Scientist: The target is a putative acetyltransferase from Bacteria.
Target sequence: MQDTVSIRPIQPGDDAAMAAVIRTVMPEFGAVGSGFAINDPEVDWMSRAYAAPRHAYFVLERDGRVLGGAGVAPLAGGDPDTCELRKMYFLPEARGLGAGAAMMERCLTAVIAHLI
Starting binder, a minibinder of 94 residues: PPPLEPEFEESLDLSDDTSFRVVIERDPETGVVHIDIELRLGDDVFQLHLVDNNGDEPAKAILTADDGRRAVLVLSKETQRGIFAAFGVRLARD

The predicted pose of the binder on its target:
């Protein structure tokens, strides 16, 4: 059976799986310790954190498994045309399959739709 | 001077009306990585240029529409690493 990846907006049911992905991937990049995103309280509540206007978080899934995600949000304290791309983390098995390009497209489309 | 050859290029047809193209190049003299992205949404074409600087500062990228609308993306070093990893781009010589 051929595996097919898809990208969709995060839902509350994804929160635990997405937190697990984040905590798995961040040590690989050496981005651990106090002050890094792994300690960010939003990690366990990603769907809630990105429910506000001009926020979006997307999950990458395959066969019902969350394999990664990425999101966009306005930069706190920044100009209205300035946003932040956040928490783009893919498990290794999801990398290099064209999913990175698809996720970037979804994030950039959301920026254009929400900020312009 | 001749253009640099890309280290990585990927095109993705997302729908009949939407396409995405990414080109990643490393300057052989400086090691600085450039990511050039083109997103087509119907008749609109948006371009994003990312430059991986060696400073401690977050990278900034400008997303510009043909009609002059623009957005600025801020990318932490952590996010930049995530982007390269997601594209499957090898950064073994950082």
């Amino acid at each position: 059976m051929q595996d097919t990846v898809s990208i969709r907006p995060i839902q509350p049911g994804d929160d635990a799986a997405m937190a697990a992905v984040i905590r798995t991937v961040m040590p690989e990049f050496g981005a651990v310790g106090s002050g890094f995103a792994i300690n960010d309280p939003e990690v366990d509540w990603m769907s809630r954190a990105y429910a506000a206007p001009r926020h979006a978080y997307f999950v990458l899934e395959r066969d019902g498994r969350v394999l990664g995600g990425a999101g966009v949000a306005p930069l706190a304290g920044g100009d209205p045309d300035t946003c932040e791309l956040r928490k783009m983390y893919f498990l290794p098995e999801a990398r290099g399959l064209g999913a990175g390009a698809a996720m970037m497209e979804r994030c950039l489309t959301a920026v254009i739709a929400h900020l312009i | 001077p001749p253009p640099l050859e890309p280290e990585f290029e990927e095109s993705l047809d997302l729908s009949d009306d939407t396409s995405f193209r990414v080109v990643i190049e490393r300057d052989p003299e400086t090691g600085v990585v450039h990511i050039d992205i083109e997103l087509r949404l119907g008749d609109d074409v948006f371009q994003l240029h990312l430059v991986d600087n060696n400073g401690d500062e977050p990278a900034k990228a400008i997303l510009t529409a043909d009609d002059g609308r623009r957005a600025v993306l801020v990318l932490s070093k952590e996010t930049q690493r995530g982007i390269f990893a997601a594209f499957g781009v090898r950064l073994a010589r950082d």
Every structure and every effect on binding discussed here is computed, not measured. The first round makes two substitutions in the binder: Leu12Met on strand 1 and Phe87Asp on helix 1. How does the pair compare with the starting design?

Colleague: Predicted affinity falls sharply, so the starting design remains the baseline. There, binder Phe87 lies against target Gly100, Ala101 and Met104, while Leu12 touches Ala101. With both substitutions the model no longer settles on a reliable pose, so the new contacts can't be read. A likely factor is Phe87Asp, which puts a negative charge where a large aromatic ring filled a mostly nonpolar site. Leu12Met is the milder change, but the two are not separated.

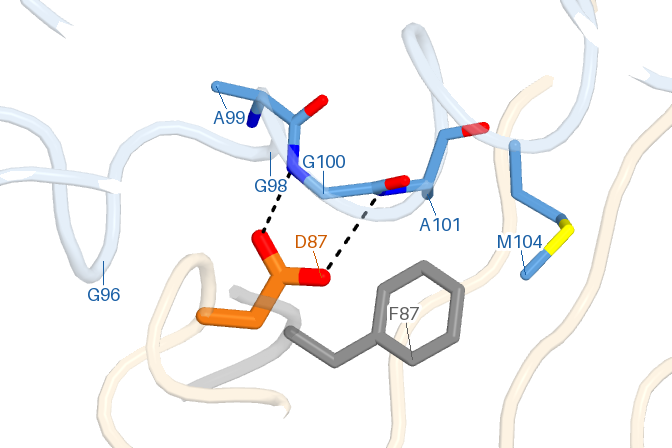
Phe87Asp in close-up, with the old side chain gray, the new one orange and target residues including Gly100, Ala101 and Met104 blue. These views use one predicted model apiece and draw its polar contacts as dashes; only those that persist from model to model count as bonds in the text.

Scientist: The next round combines Leu14His on strand 1 with Arg69Tyr and Leu75Tyr on strand 6. What happens?

Colleague: This is a much poorer predicted binder, and the baseline stays. Before the change, Leu14 touches target Glu105, Arg69 rests on Ile116 and Leu75 on Leu85. Afterwards the pose is again unreliable. Two new aromatic rings on one strand may be hard to accommodate, but this round can't say which substitution does the damage.

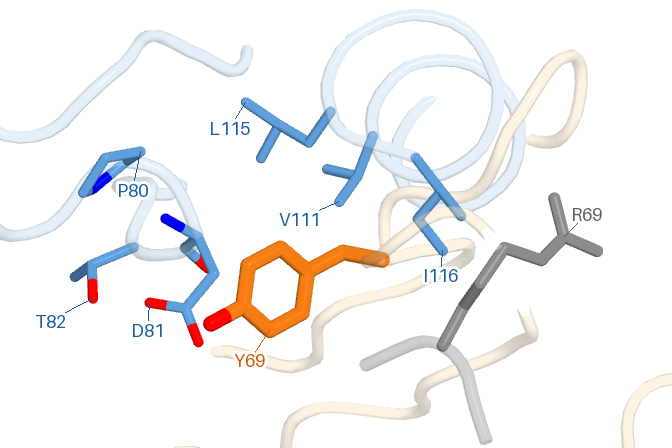
Arg69Tyr, with the variant laid onto the earlier design's pose, near target residues including Asp81, Leu115 and Ile116.

Scientist: Then take Leu14His alone, on the same baseline.

Colleague: It is predicted to be neutral, and the baseline is kept. His14 still lies against target Glu105 and adds a hydrogen bond to it. Elsewhere, binder Leu41 gains contact with Ile112, while Leu39 loses Glu105. A polar ring beside an acidic residue is reasonable chemistry, but the gain may simply replace the leucine's contact. The result also suggests that Leu14His alone doesn't explain the previous collapse.

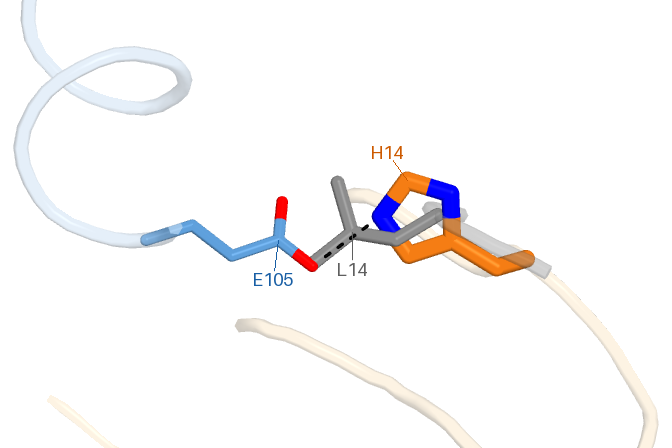
Leu14His, with the old binder laid onto the new pose, beside target Glu105.

Scientist: Arg69Glu and Val72Phe come next, both on strand 6. Does the edge of the binder tolerate them?

Colleague: Predicted affinity hardly moves, so neither is carried forward. Glu69 loses the arginine's contact with target Ile116 and finds no steady replacement. Phe72 gives up the valine's side-chain contact with Thr82, yet the binder's backbone still hydrogen-bonds to the backbones of Asp81 and Cys83. Keeping that strand pairing may be what holds the prediction level.

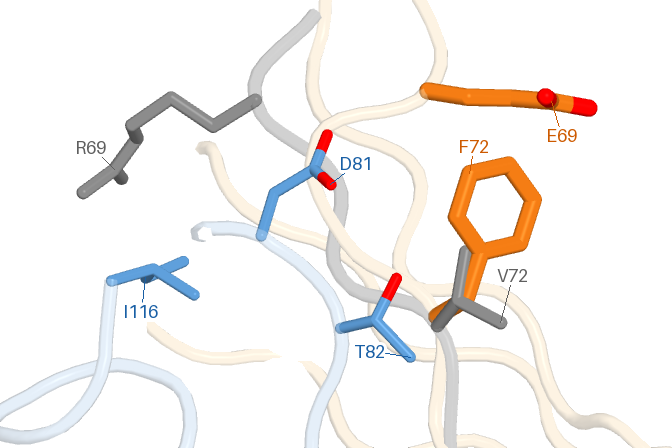
Val72Phe and Arg69Glu near target Asp81, Thr82 and Ile116.

Scientist: What about a single substitution on strand 4, Phe46Trp?

Colleague: Predicted affinity increases, and Phe46Trp becomes part of the baseline. Phe46 lies against target Ile112; Trp46 keeps that contact and reaches Ile116 as well. The larger aromatic surface probably suits this greasy stretch of the target. Since nothing else changes, the predicted gain belongs to this substitution.

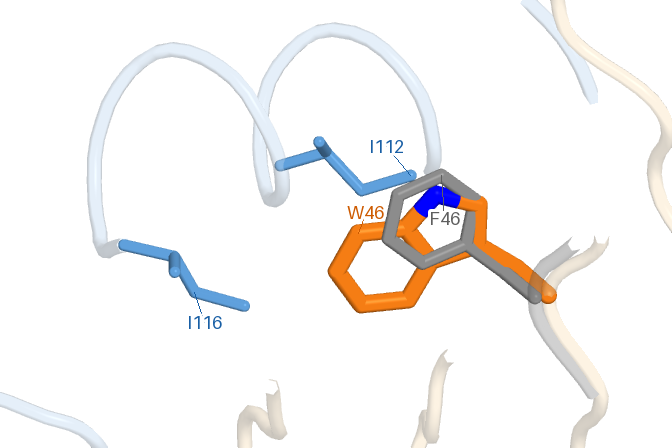
Phe46Trp beside target Ile112 and Ile116.

Scientist: On that new baseline, the next round brings three aromatics: Phe20Trp on strand 2, Leu75Trp on strand 6 and Glu78Tyr on helix 1. Is more ring surface useful here too?

Colleague: Not in this combination: it is predicted to bind far more weakly, and the baseline holds. Phe20 had touched target Ala101, Met104 and Glu105; Leu75 had touched Leu85; and Glu78 had contacted Ala31 and Tyr89, with a hydrogen bond to Tyr89. The new pose is unreliable. Crowding from the added bulk is a fair suspicion, and this is the second collapse that includes a large aromatic at position 75. Still, no single substitution can be blamed.

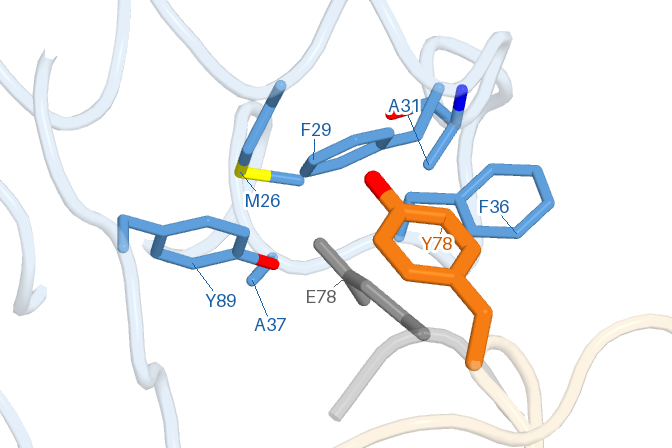
Glu78Tyr, with the variant laid onto the earlier design's pose, near target residues including Phe29, Ala31 and Tyr89.

Scientist: Now a charge on strand 1: Leu12Glu by itself.

Colleague: It is predicted to be neutral, and the baseline is unchanged. That is a little surprising, because Leu12 rests on target Gly98 and Ala101, whereas Glu12 holds no steady contact. Binder Thr18 and Leu39 also lose their contacts with Glu105. The contacts alone would suggest a cost, and they don't explain why none appears.

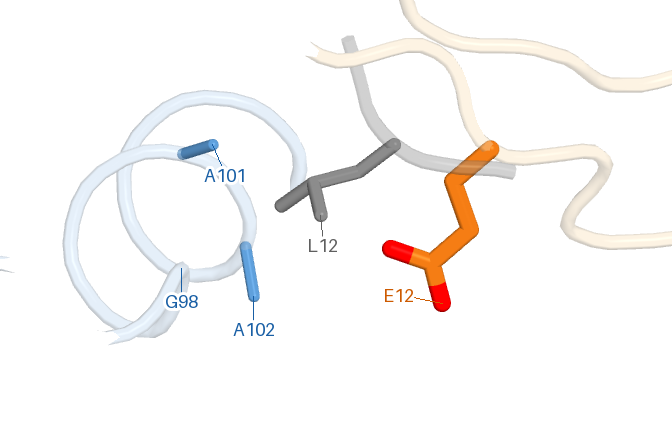
Leu12Glu near target Gly98, Ala101 and Ala102.

Scientist: The next pair is Thr18Arg on strand 2 and Ala86Asn on helix 1.

Colleague: Together they make a poorer predicted binder, so the baseline stays. Arg18 does form a salt bridge with target Glu105, where Thr18 made only ordinary contact. Asn86 still touches Phe90, adds Met88 and bonds to that residue's backbone, but the binder's own backbone hydrogen bond to Gly96 disappears. Losing that bond may outweigh the new polar contacts, though the two substitutions are not tested apart.

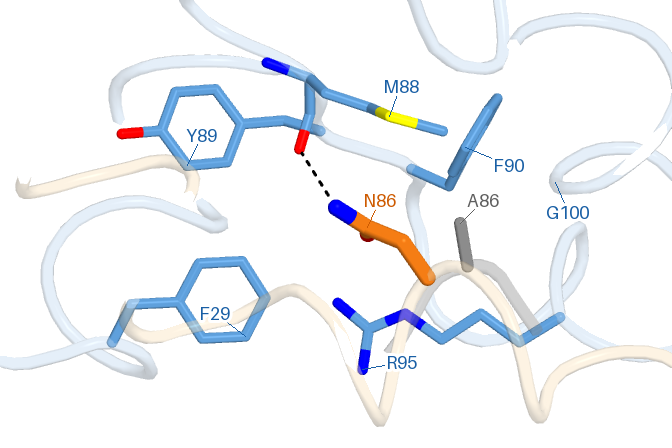
Ala86Asn near target residues including Met88, Phe90 and Arg95.

Scientist: Back to position 14 on strand 1, this time with Leu14Arg alone. Does a positive charge help?

Colleague: Predicted affinity stays about level, and the substitution is not adopted. Leu14 touches target Ala102 and Glu105; Arg14 drops Ala102 but pairs its charge with Glu105. Around it, binder Ile37 gains Met104 and Leu108, while Thr18 and Leu39 let go of Glu105. As with histidine here, the better polar match probably only offsets what is lost.

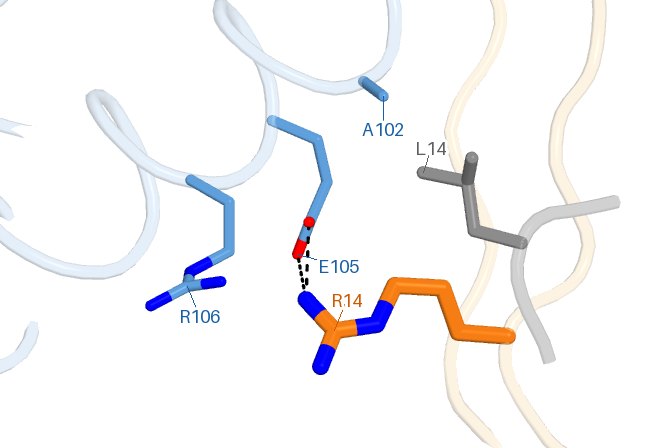
Leu14Arg near target Ala102, Glu105 and Arg106.

Scientist: The next round joins Val72Asn on strand 6 with Glu78Val on helix 1.

Colleague: No clear change is predicted, so the baseline remains. Asn72 still touches target Thr82 and keeps the backbone bond to Cys83, but loses the one to Asp81. Val78 gives up the hydrogen bond to Tyr89 while resting on Phe29, Ala31 and Tyr89. Nonpolar contact with those neighbors may compensate for lost polar bonding, but a joint result can't prove it.

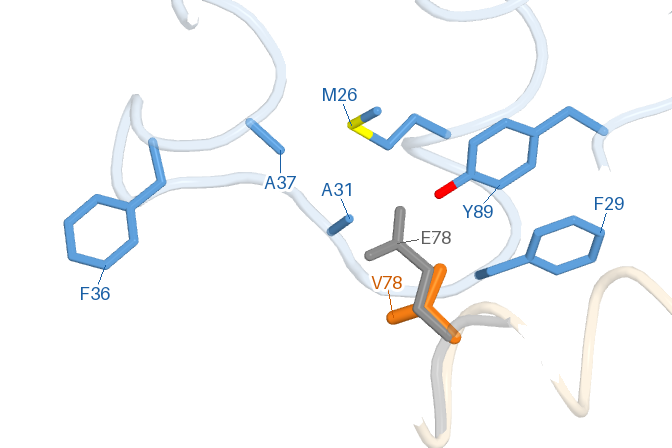
Glu78Val near target residues including Phe29, Ala31 and Tyr89.

Scientist: Two swaps to isoleucine follow: Phe20Ile on strand 2 and Leu73Ile on strand 6.

Colleague: The pair is predicted to bind more tightly and becomes the new baseline. Ile20 keeps all three of the phenylalanine's target contacts, Ala101, Met104 and Glu105, with a smaller side chain. Ile73 has only light contact with Cys83, Leu85 and Leu108, where Leu73 rested on Cys83 and Val111. Nearby, binder Leu12 gains Ala102, Ile37 gains Met104 and Leu41 gains Ile112. The smaller residue at position 20 may let its neighbors settle closer, but credit is shared between the two.

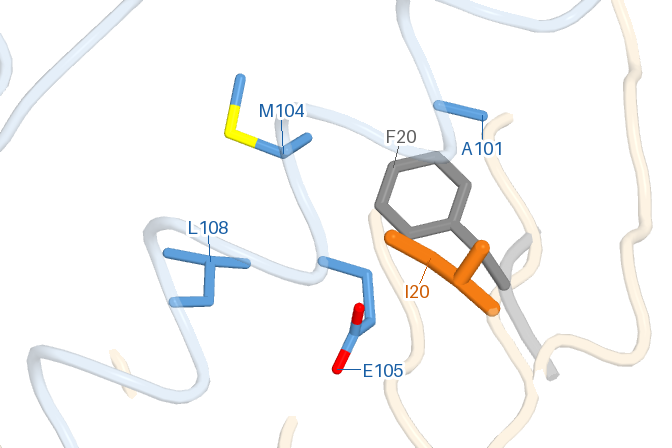
Phe20Ile near target Ala101, Met104, Glu105 and Leu108.

Scientist: With those in place, the next round has Glu10Arg on strand 1 plus Ala71Val and Val72Thr on strand 6.

Colleague: Predicted affinity rises again, and all three substitutions are carried forward. Arg10 keeps Glu10's contact with target Gly98 and adds Leu97. Val71 holds on to Leu115 and gains Val111, as a slightly larger nonpolar side chain plausibly would. Thr72 preserves the backbone bonds to Asp81 and Cys83 and the contact with Thr82. The model doesn't show how much each one contributes.

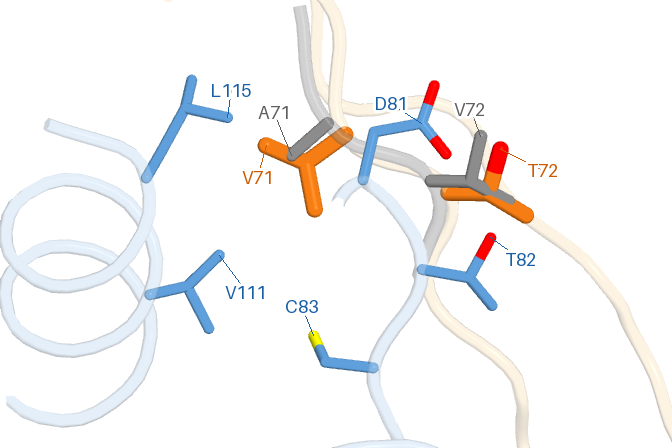
Val72Thr and Ala71Val near target residues including Asp81, Thr82, Val111 and Leu115.

Scientist: Leu12Glu returns here, joined by Ile37Val on strand 3 and Asn53Asp in a loop. Does it fare as it did alone?

Colleague: No, this group is predicted to be deleterious, and the baseline stands. Leu12 now rests on target Ala101 and Ala102, and Glu12 keeps only faint contact with Gly98 and Ala101. Val37 loses Met104 and just grazes Leu108, while position 53 has no steady target contact either way. Arg10 also loses Leu97 and Gly98. Less nonpolar contact is the likely theme, with the blame unassigned.

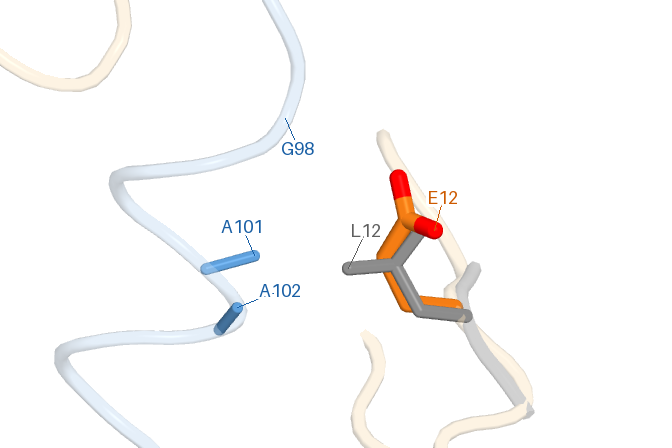
Leu12Glu near target Gly98, Ala101 and Ala102.

Scientist: And Leu12Glu with Phe8Tyr, both on strand 1?

Colleague: Predicted affinity decreases, so neither is kept. Glu12 again swaps firm contact with target Ala101 and Ala102 for a faint touch on Gly98. Tyr8 loses the slight contact Phe8 had with Leu97, and binder Arg10 and Ile24 let go of Leu97 too. A charged side chain probably suits this small, nonpolar patch poorly, although the substitution was neutral alone on an earlier baseline.

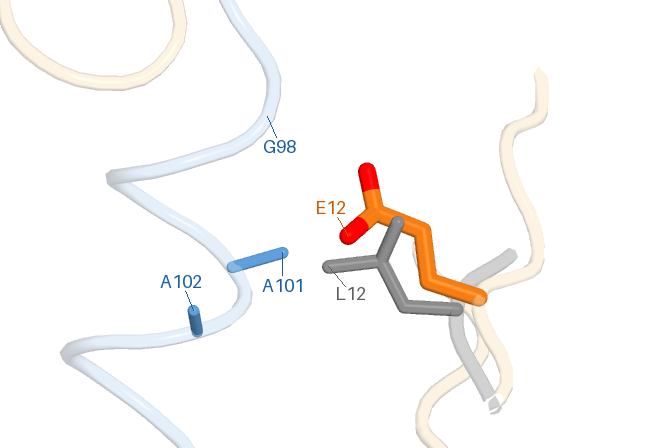
Leu12Glu near target Gly98, Ala101 and Ala102, in the round that also carries Phe8Tyr.

Scientist: Phe8Tyr appears once more, with Asp66Asn in a loop and Gly82Ala on helix 1. What does that show?

Colleague: The trio is predicted to be neutral, and the baseline doesn't change. Tyr8 keeps the light contact with target Leu97, and position 66 touches nothing steadily before or after. Ala82 makes firmer contact with Phe29 and Tyr89, but binder Thr79 loses Arg86 and its hydrogen bond to the backbone of Lys87. Those shifts may cancel. Phe8Tyr looks tolerable in this company, which points some suspicion back at Leu12Glu.

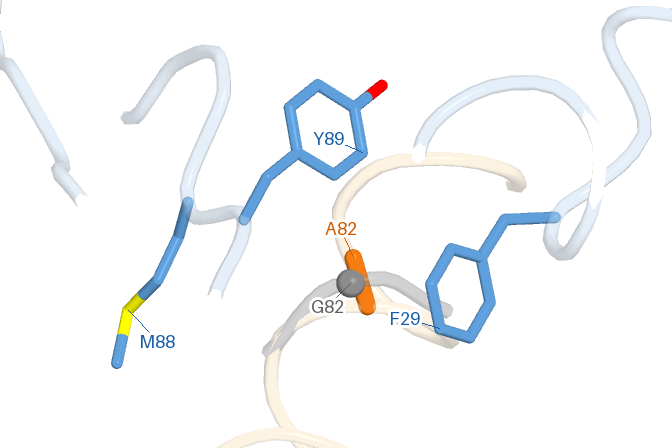
Gly82Ala near target Phe29, Met88 and Tyr89.

Scientist: Next, Leu50Ala on strand 4 with Glu78Gln on helix 1.

Colleague: It is a poorer predicted binder, and the baseline is retained. Ala50 loses the leucine's light contact with target Met104, as expected from a shorter side chain. Gln78 has only faint contacts, with Met26, Phe29 and Tyr89. Arg10 also loses Leu97 and Gly98. The pair leaves the cause open.

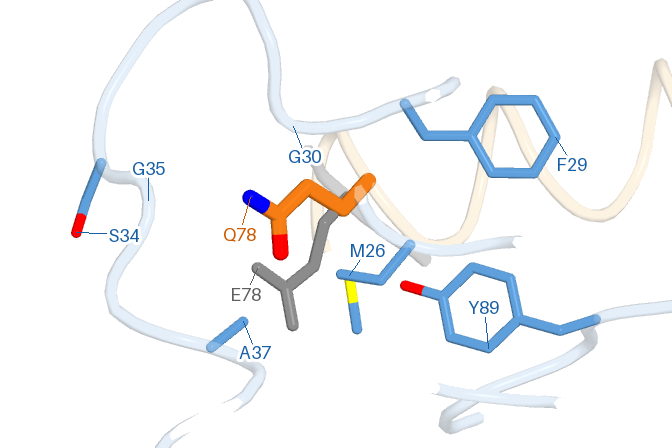
Glu78Gln near target residues including Met26, Phe29 and Tyr89.

Scientist: Which design stands as the overall best?

Colleague: The baseline carrying Phe46Trp, Phe20Ile, Leu73Ile, Glu10Arg, Ala71Val and Val72Thr. It is predicted to bind far more tightly than the starting design.
Best design: PPPLEPEFERSLDLSDDTSIRVVIERDPETGVVHIDIELRLGDDVWQLHLVDNNGDEPAKAILTADDGRRVTIVLSKETQRGIFAAFGVRLARD

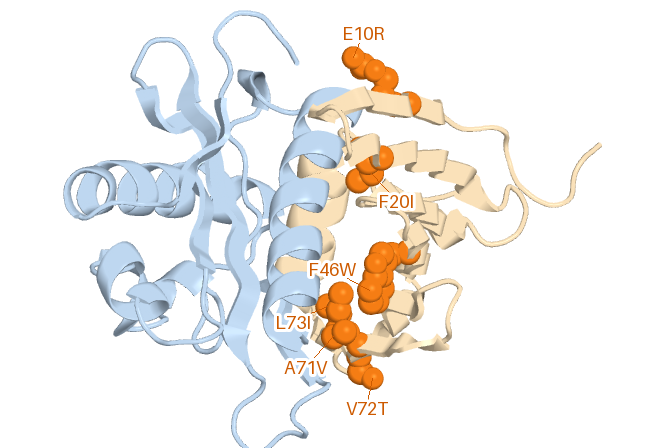
The whole final complex, with the target pale blue, the binder pale orange and the side chains that differ from the start shown as orange spheres.

Scientist: So what does this target want from a binder?

Colleague: The predictions favor a nonpolar face against the target helix running through Ala101, Met104, Leu108 and Ile112. Binder positions 12, 20, 37, 39, 46, 48 and 63 supply it. Tryptophan at 46 has the clearest support, while isoleucine at 20 and valine at 71 come from successful groups. Leucine looks safest at 12: glutamate is neutral alone but appears in two weaker combinations.

On strand 6, the backbone pairing of positions 72 and 74 with target Asp81, Cys83 and Leu85 is worth preserving; the side chain at 72 seems flexible. Position 14, facing Glu105, accepts leucine, histidine or arginine with no predicted gain from the polar choices.

On helix 1, the model favors keeping Phe87 in its nonpolar site and Ala86 with its backbone bond to Gly96. The changes to avoid, with doubt because each came in a group, are a negative charge at 87 and bulky aromatics at 75.